Designing a minibinder against the thioesterase PaaI

The target is the hydroxyphenylacetyl-CoA thioesterase PaaI from Bacteroidota, possibly just one domain of it, and the binder is a helical protein of 66 residues.

Target sequence: MSETTPTPRAVLDHMMRHDHFSRWMGIEVLDIAADYCKLRMQVRREMLNGFGIVHGGITFALADSALAFACNSDGRLSLALDLSISYPRAAREGEVLTAETSLRNKARKTALYDVLVHNQAGEAVALFRGTVYRTSRKVMEG

Starting binder: SDTPAQLQARLKALIFEALAKDKNGEDTKVVRAKIRATLRAMEGAGMPEGFHQIIAQDLLEDLDAR

Co-folded model of the target and the binder:
Amino acid sequence: MSETTPTPRAVLDHMMRHDHFSRWMGIEVLDIAADYCKLRMQVRREMLNGFGIVHGGITFALADSALAFACNSDGRLSLALDLSISYPRAAREGEVLTAETSLRNKARKTALYDVLVHNQAGEAVALFRGTVYRTSRKVMEG
Amino acid sequence: SDTPAQLQARLKALIFEALAKDKNGEDTKVVRAKIRATLRAMEGAGMPEGFHQIIAQDLLEDLDAR
Repeated sequence: MSETTPTPRAVLDHMMRHDHFSRWMGIEVLDIAADYCKLRMQVRREMLNGFGIVHGGITFALADSALAFACNSDGRLSLALDLSISYPRAAREGEVLTAETSLRNKARKTALYDVLVHNQAGEAVALFRGTVYRTSRKVMEG
Repeated sequence: SDTPAQLQARLKALIFEALAKDKNGEDTKVVRAKIRATLRAMEGAGMPEGFHQIIAQDLLEDLDAR
């Protein structure tokens, strides 16, 4: 057989191979499964804005990475179509942020995921929603 | 003539319309024609290719085959 169906972990490993940004962020993969991803990172001083709280872009990037790993987990390339985020709580240096995806709807060409980002105390730091377009292409094309 | 922002907004709206029609089993011929016209206008305006144009091309190819 010339092709095999990749596991969610194999797809994630492929996506992360040259993902220098995720490595810089210190993203740890806690779990990866079909349509599901759970990531963790620790807030560092260089990630703070001028008010001493985590830059919203860092939190967005964590949620976006979790979305990307979850929505591509079946090996079919998906592209972000529309993303939104709300920041109910600030995070500070040394806090541990966990991003966890929840699949809300999966159709032939689209999927909708929520991503909850919470701190070490279980408090919501960000509420993220992403609609992805499911292309006809594969993540791992050779 | 339309601005790049207006063309981008139009393409996004048409992508969602085509996806909704496909999900509901409705005919997509007219919306596909509008997508093609919008892509041509964006190309004529010198707009660089972004995710929505890539999505639109993939979606057209998929819907044309159905």

The site on the target comprises strand residues L79, A80, L81, D82, T110, Y133 and R134, and loop residues R108, K109, T135, S136 and R137. Every structure and every verdict on binding here comes from computation rather than experiment.

Each mutant is made from the best design so far, called the reference, and compared with it. Replacements are always in the binder, and residues numbered above 66 always belong to the target.

1. Any binding penalty from A45→K + Q57→M + R66→Q? Prediction: none, and no bonus either. Binder positions 45 and 57 have no stable contact with the target before or after. At the binder's tail, R66 rests against the target's R108 despite their like charges, whereas Q66 only grazes it. Lost packing may offset the relief from repulsion. The starting design remains the reference.

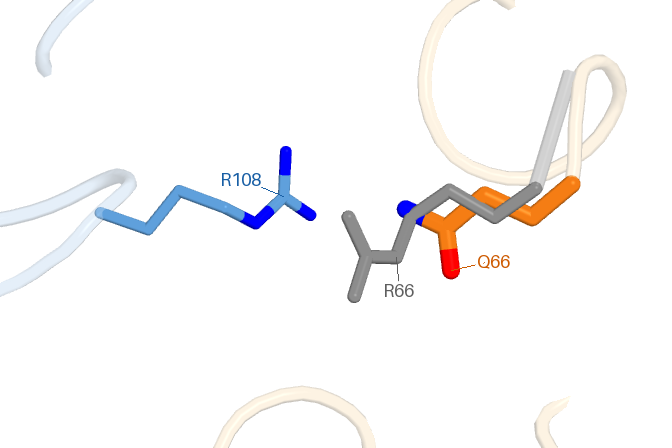
R66→Q beside the target's R108, with the old side chain in gray, the new one in orange and target residues in blue. Only one of the repeated predictions is pictured each time, with dashes for its possible hydrogen bonds; the discussion ignores those that don't recur across predictions.

2. After D58→F, how well does this binder bind? Prediction: probably far less well than before. D58, on helix 3, forms a salt bridge with the target's K109 and a hydrogen bond with Y133. Phenylalanine lies against Y133, T135 and R137 but can make neither polar interaction, and the backbone hydrogen bond between binder L59 and Y133 also goes. A new bridge from binder D22 to K109 evidently cannot compensate, so the reference stands.

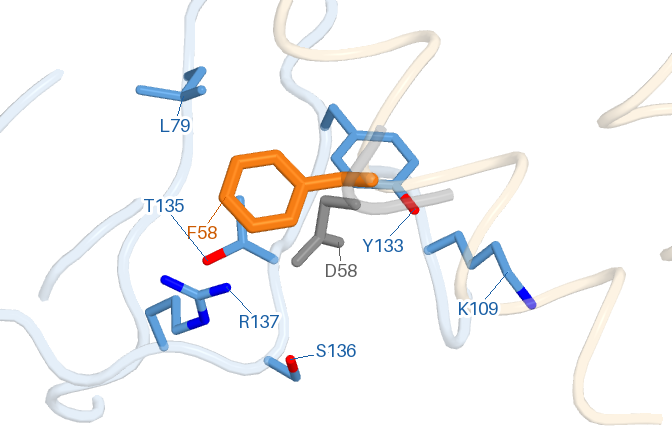
D58→F among the target's K109, Y133, T135 and R137.

3. Where does K12→L + I15→L + R66→N land relative to the reference? Prediction: below it. On helix 1, L12 gives up the lysine's salt bridge to the target's D82, and L15 loses the isoleucine's contact with L81. N66 only brushes R108. Binder K23 picks up the target's N105 and A107, but H52 loses its hydrogen bond to the L81 backbone. A looser hold around L81 and D82 is a plausible cause, though no replacement can be singled out.

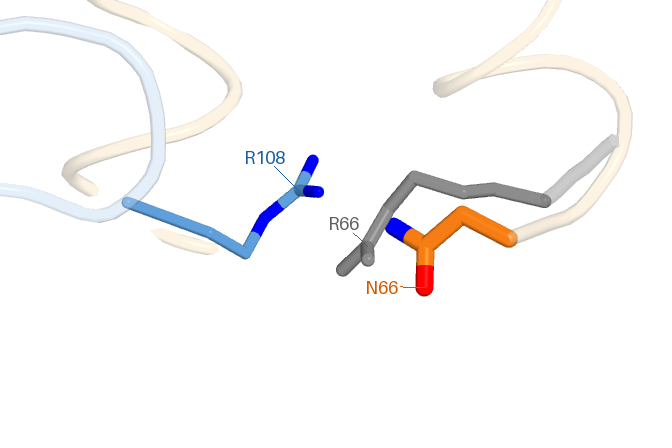
R66→N next to the target's R108.

4. Is L63→F expected to be affinity-enhancing or affinity-reducing? Prediction: reducing. L63, on helix 3, has only a glancing contact with the target's R108, and the larger ring finds no lasting partner. Meanwhile binder L19 loses its packing against K109, D62 its salt bridge to K109, and R66 its packing against R108. The ring may disturb its neighbors, a cost that a new contact between binder F51 and L79 does not appear to repay.

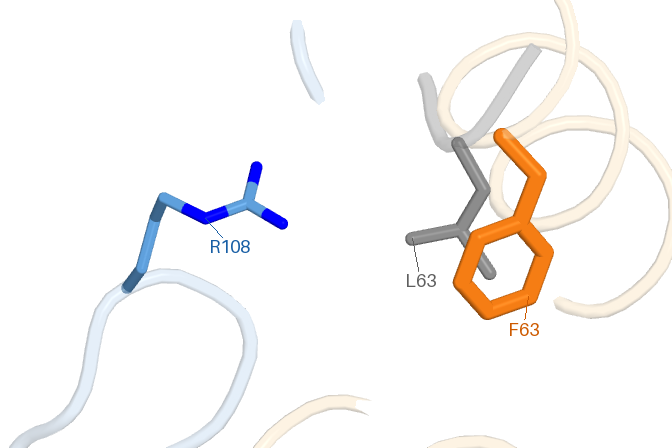
L63→F near the target's R108.

5. Any binding penalty from F16→K? Prediction: none; it is a bonus. F16, on helix 1, leans on the target's L81, whereas K16 joins binder K12 in pairing with the acidic D82. The gain comes even though binder H52 loses its hydrogen bond to the L81 backbone and I55 its contact with L81. Complementing the charge of D82 seems worth more here than covering the leucine. This mutant becomes the reference, and K16 is carried forward.

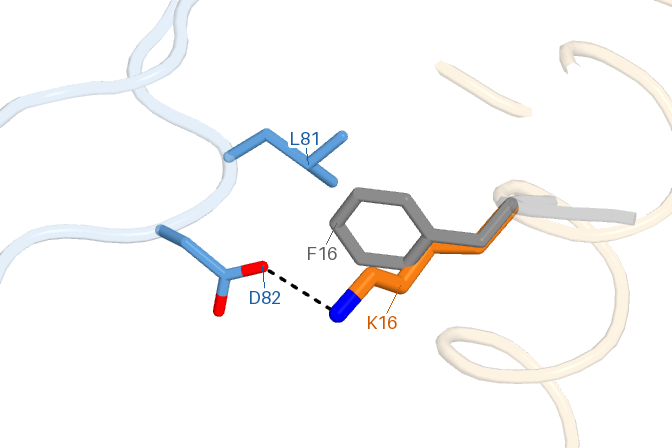
F16→K beside the target's L81 and D82.

6. After K12→R + D22→Y + K23→R, how well does this binder bind? Prediction: probably less well than before. R12 preserves the salt bridge to the target's D82, and position 23 loses only a faint contact with N105. Y22 trades the aspartate's salt bridge with R108 for a hydrogen bond and settles against K109, while binder D62 and R66 lose packing on that same loop. The missing negative charge is the likeliest culprit, though it is not tested alone here.

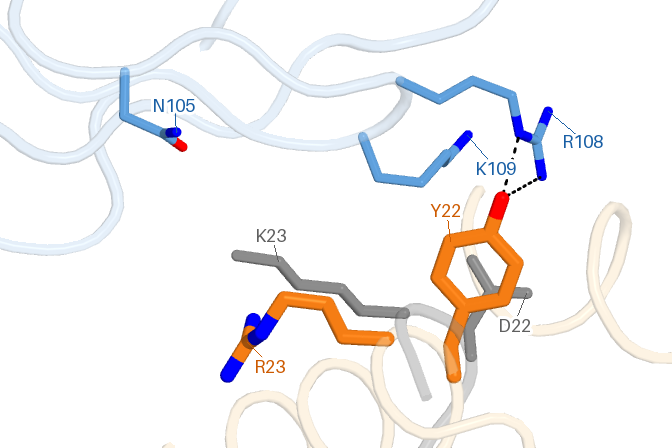
D22→Y + K23→R with the target's N105, R108 and K109.

7. Where does R66→Q land relative to the reference? Prediction: on par. As in mutant 1, glutamine removes a positive charge beside the target's R108 and gives up most of the contact with it. With the replacement now isolated, the arginine looks dispensable, but removing it brings no clear benefit. The reference keeps R66.

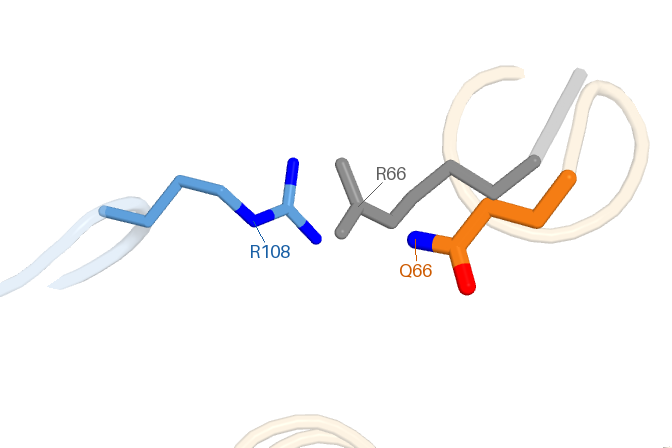
R66→Q alongside the target's R108.

8. Is K12→I + E61→R + D62→K expected to be affinity-enhancing or affinity-reducing? Prediction: strongly reducing. I12 cannot pair with the target's D82, and position 61 stays out of contact. K62 forms hydrogen bonds with Y133 and the R134 backbone, but it forfeits the aspartate's salt bridge to R108 and brings a like charge near R76. Binder D22 switches from R108 to K109, which D58 releases. Turning acids into bases near this positive patch probably hurts, as may the loss of K12.

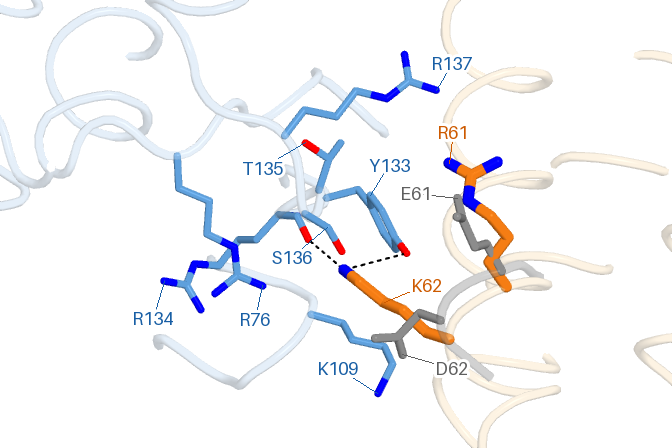
D62→K + E61→R with the target's R76, K109, Y133 and R134.

9. Any binding penalty from F51→L + D58→N + E61→R? Prediction: yes, a large one. L51 only skims the target's L79 and A80, where F51 sits against L79, and R61 again finds no partner. N58 keeps the shape of aspartate and its hydrogen bond to Y133, but loses the salt bridge to K109 and the hydrogen bonding to S136 seen in the current reference. Together with mutant 2, this suggests that position 58 needs its charge, although the other replacements may contribute.

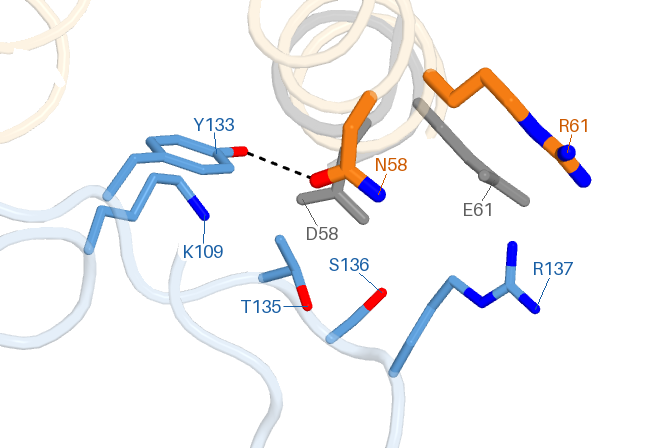
D58→N + E61→R near the target's K109, Y133, T135 and S136.

10. After I15→W, how well does this binder bind? Prediction: probably much less well than before. In the reference, I15 hardly reaches the target's L81, and tryptophan makes fuller contact. Yet on helix 3, binder D58 loses a hydrogen bond to S136. The bulky ring may shift how the helices sit, but the contacts do not fully explain so large a drop.

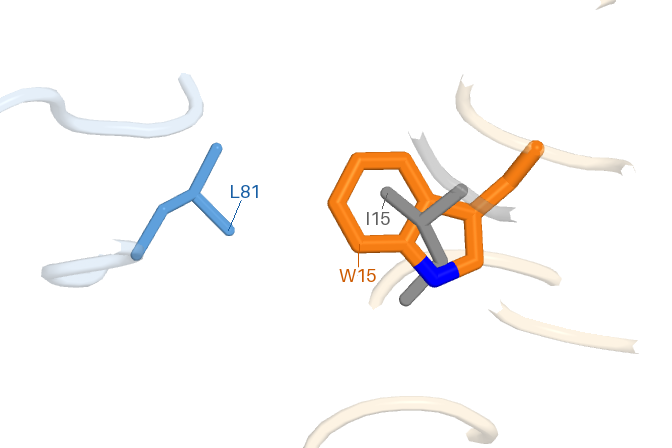
I15→W against the target's L81.

11. Where does K16→E + L59→E + L63→Y land relative to the reference? Prediction: far below it. E16 replaces the salt bridge to the target's D82 with a meeting of like charges. E59 still lies against Y133, but it puts a charge where leucine offered a nonpolar surface, and the backbone hydrogen bond is gone. Y63 touches and hydrogen-bonds to K109, while binder D58 loses its bridge to that lysine. Any of these changes could contribute.

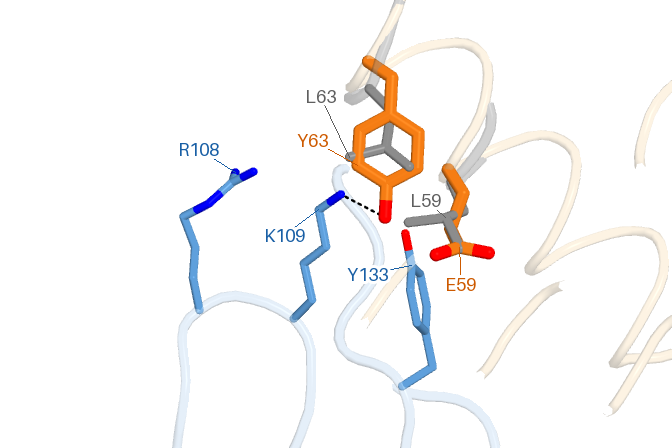
L59→E + L63→Y with the target's R108, K109 and Y133.

12. Is F51→Y expected to be affinity-enhancing or affinity-reducing? Prediction: neither. On helix 3, either ring rests on the target's L79, and the added hydroxyl gains no partner. With the contacts unchanged, the position appears to tolerate some polarity. The reference keeps F51.

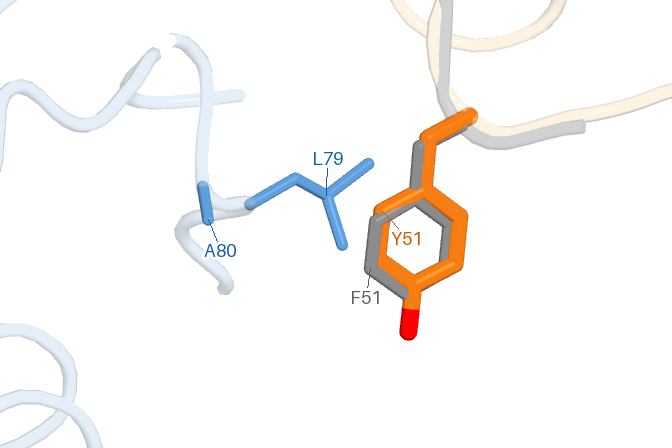
F51→Y beside the target's L79 and A80.

13. Any binding penalty from D22→N? Prediction: yes, a penalty. Asparagine is nearly the size of aspartate but neutral, and the salt bridge to the target's R108 fades to a marginal contact. No other contact changes, so this is good evidence that the charge matters, and it supports the reading of mutant 6.

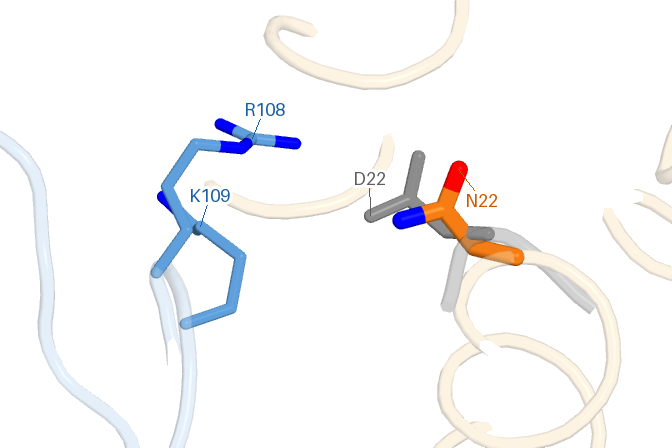
D22→N near the target's R108 and K109.

14. After I55→A + D58→L + R66→Y, how well does this binder bind? Prediction: probably far less well than before. The binder cannot be placed reliably on the target, so the new contacts are unknown. Alanine removes most of a side chain that spans the target's L79 and Y133, leucine cannot reproduce the polar bonds of D58, and tyrosine replaces the arginine beside R108. Weakening both the packing and the polar anchoring of helix 3 may be too much.

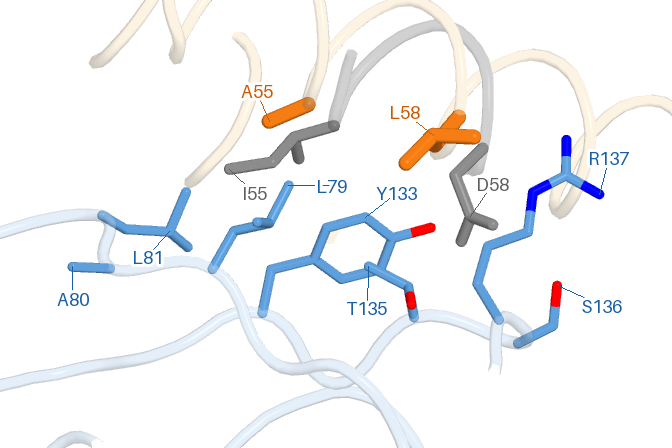
D58→L + I55→A with the target's L79, Y133, T135 and S136.

15. Where does K12→I + K16→T + D58→I land relative to the reference? Prediction: far below it. Here too, no trustworthy bound arrangement emerges. The replacements remove the lysines that pair with the target's D82 and the aspartate that pairs with K109. Charge pairing is presumably lost on both sides of the site, but the blame cannot be divided.

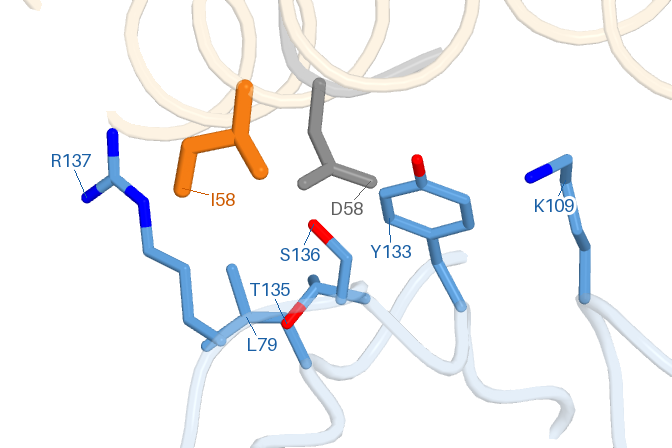
D58→I among the target's K109, Y133, T135 and S136.

16. Is F51→D + H52→L + R66→Q expected to be affinity-enhancing or affinity-reducing? Prediction: enhancing. D51 still lies against the target's L79, L52 grazes L81 just as histidine does, and Q66 eases away from R108. Binder K12 gains a hydrogen bond to the L81 backbone, which may help. Since R66→Q alone makes little difference, positions 51 and 52 are the likelier source, but their effects are not separated and their own contacts explain little. This mutant becomes the reference, with all three replacements retained.

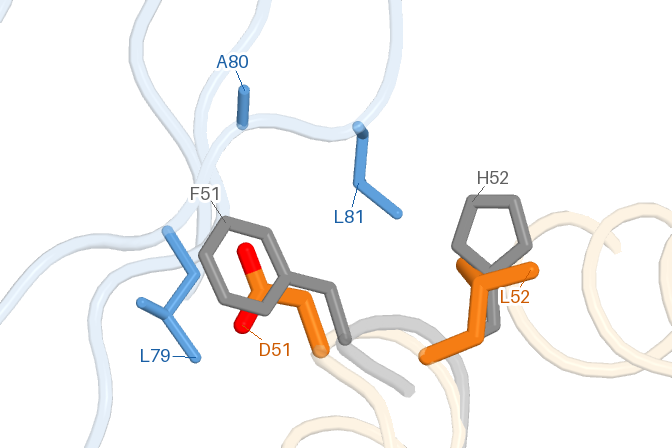
F51→D + H52→L beside the target's L79, A80 and L81.

17. Any binding penalty from I54→T + I55→V + D62→E? Prediction: yes, a penalty. Each new side chain keeps its partners on the target: T54 meets L79, V55 meets L79 and Y133, and E62 bridges to R108. However, binder D58 loses its salt bridge to K109, which engages D22 and L59 instead. Smaller side chains may cover L79 less well, or the longer acid may rearrange the charge network. The reference is unchanged.

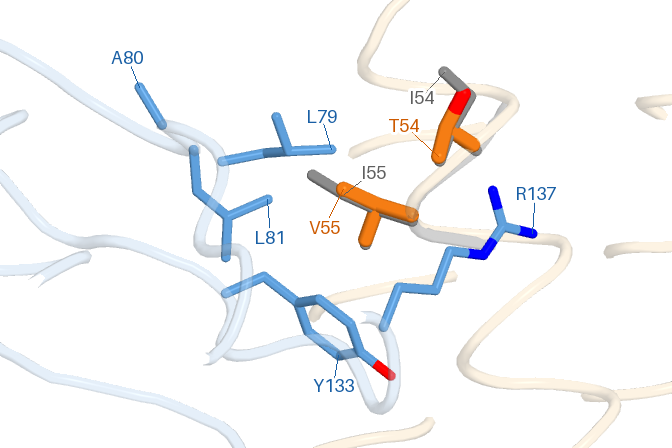
I55→V + I54→T with the target's L79, L81 and Y133.

The best design overall is mutant 16, which differs from the start by F16→K + F51→D + H52→L + R66→Q. It is predicted to bind far better than the starting design, and its interface is modelled with confidence.

Final binder: SDTPAQLQARLKALIKEALAKDKNGEDTKVVRAKIRATLRAMEGAGMPEGDLQIIAQDLLEDLDAQ

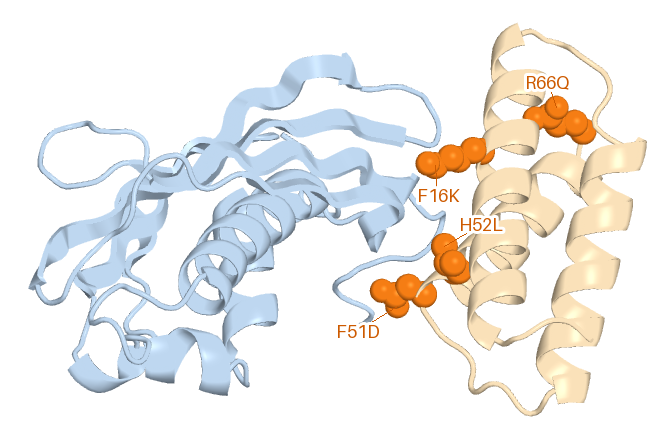
The whole final complex, with the target in pale blue, the binder in pale orange and the side chains that differ from the start as orange spheres.

What does this target want from a binder? The predictions favor matched charges on either side of a nonpolar center. Lysines at binder positions 12 and 16 meet the target's D82, while aspartates at 22, 58 and 62 meet R108 and K109. D58, which also hydrogen-bonds to Y133 and S136, looks especially important, since every mutant that replaces it fares far worse. Single replacements also support K16 and D22, whereas the case for K12 and D62 rests on combined changes.

In the center, the favored designs keep binder L19 against the target's K109, T110 and Y133, I54 and I55 over L79, and L59 against Y133. Positions 51 and 66 accept some variety, with D51, L52 and Q66 favored as a set. The predictions argue against neutralizing or reversing the paired charges, against bulky rings at 15 and 63, and, more tentatively, against shrinking the isoleucines at 54 and 55.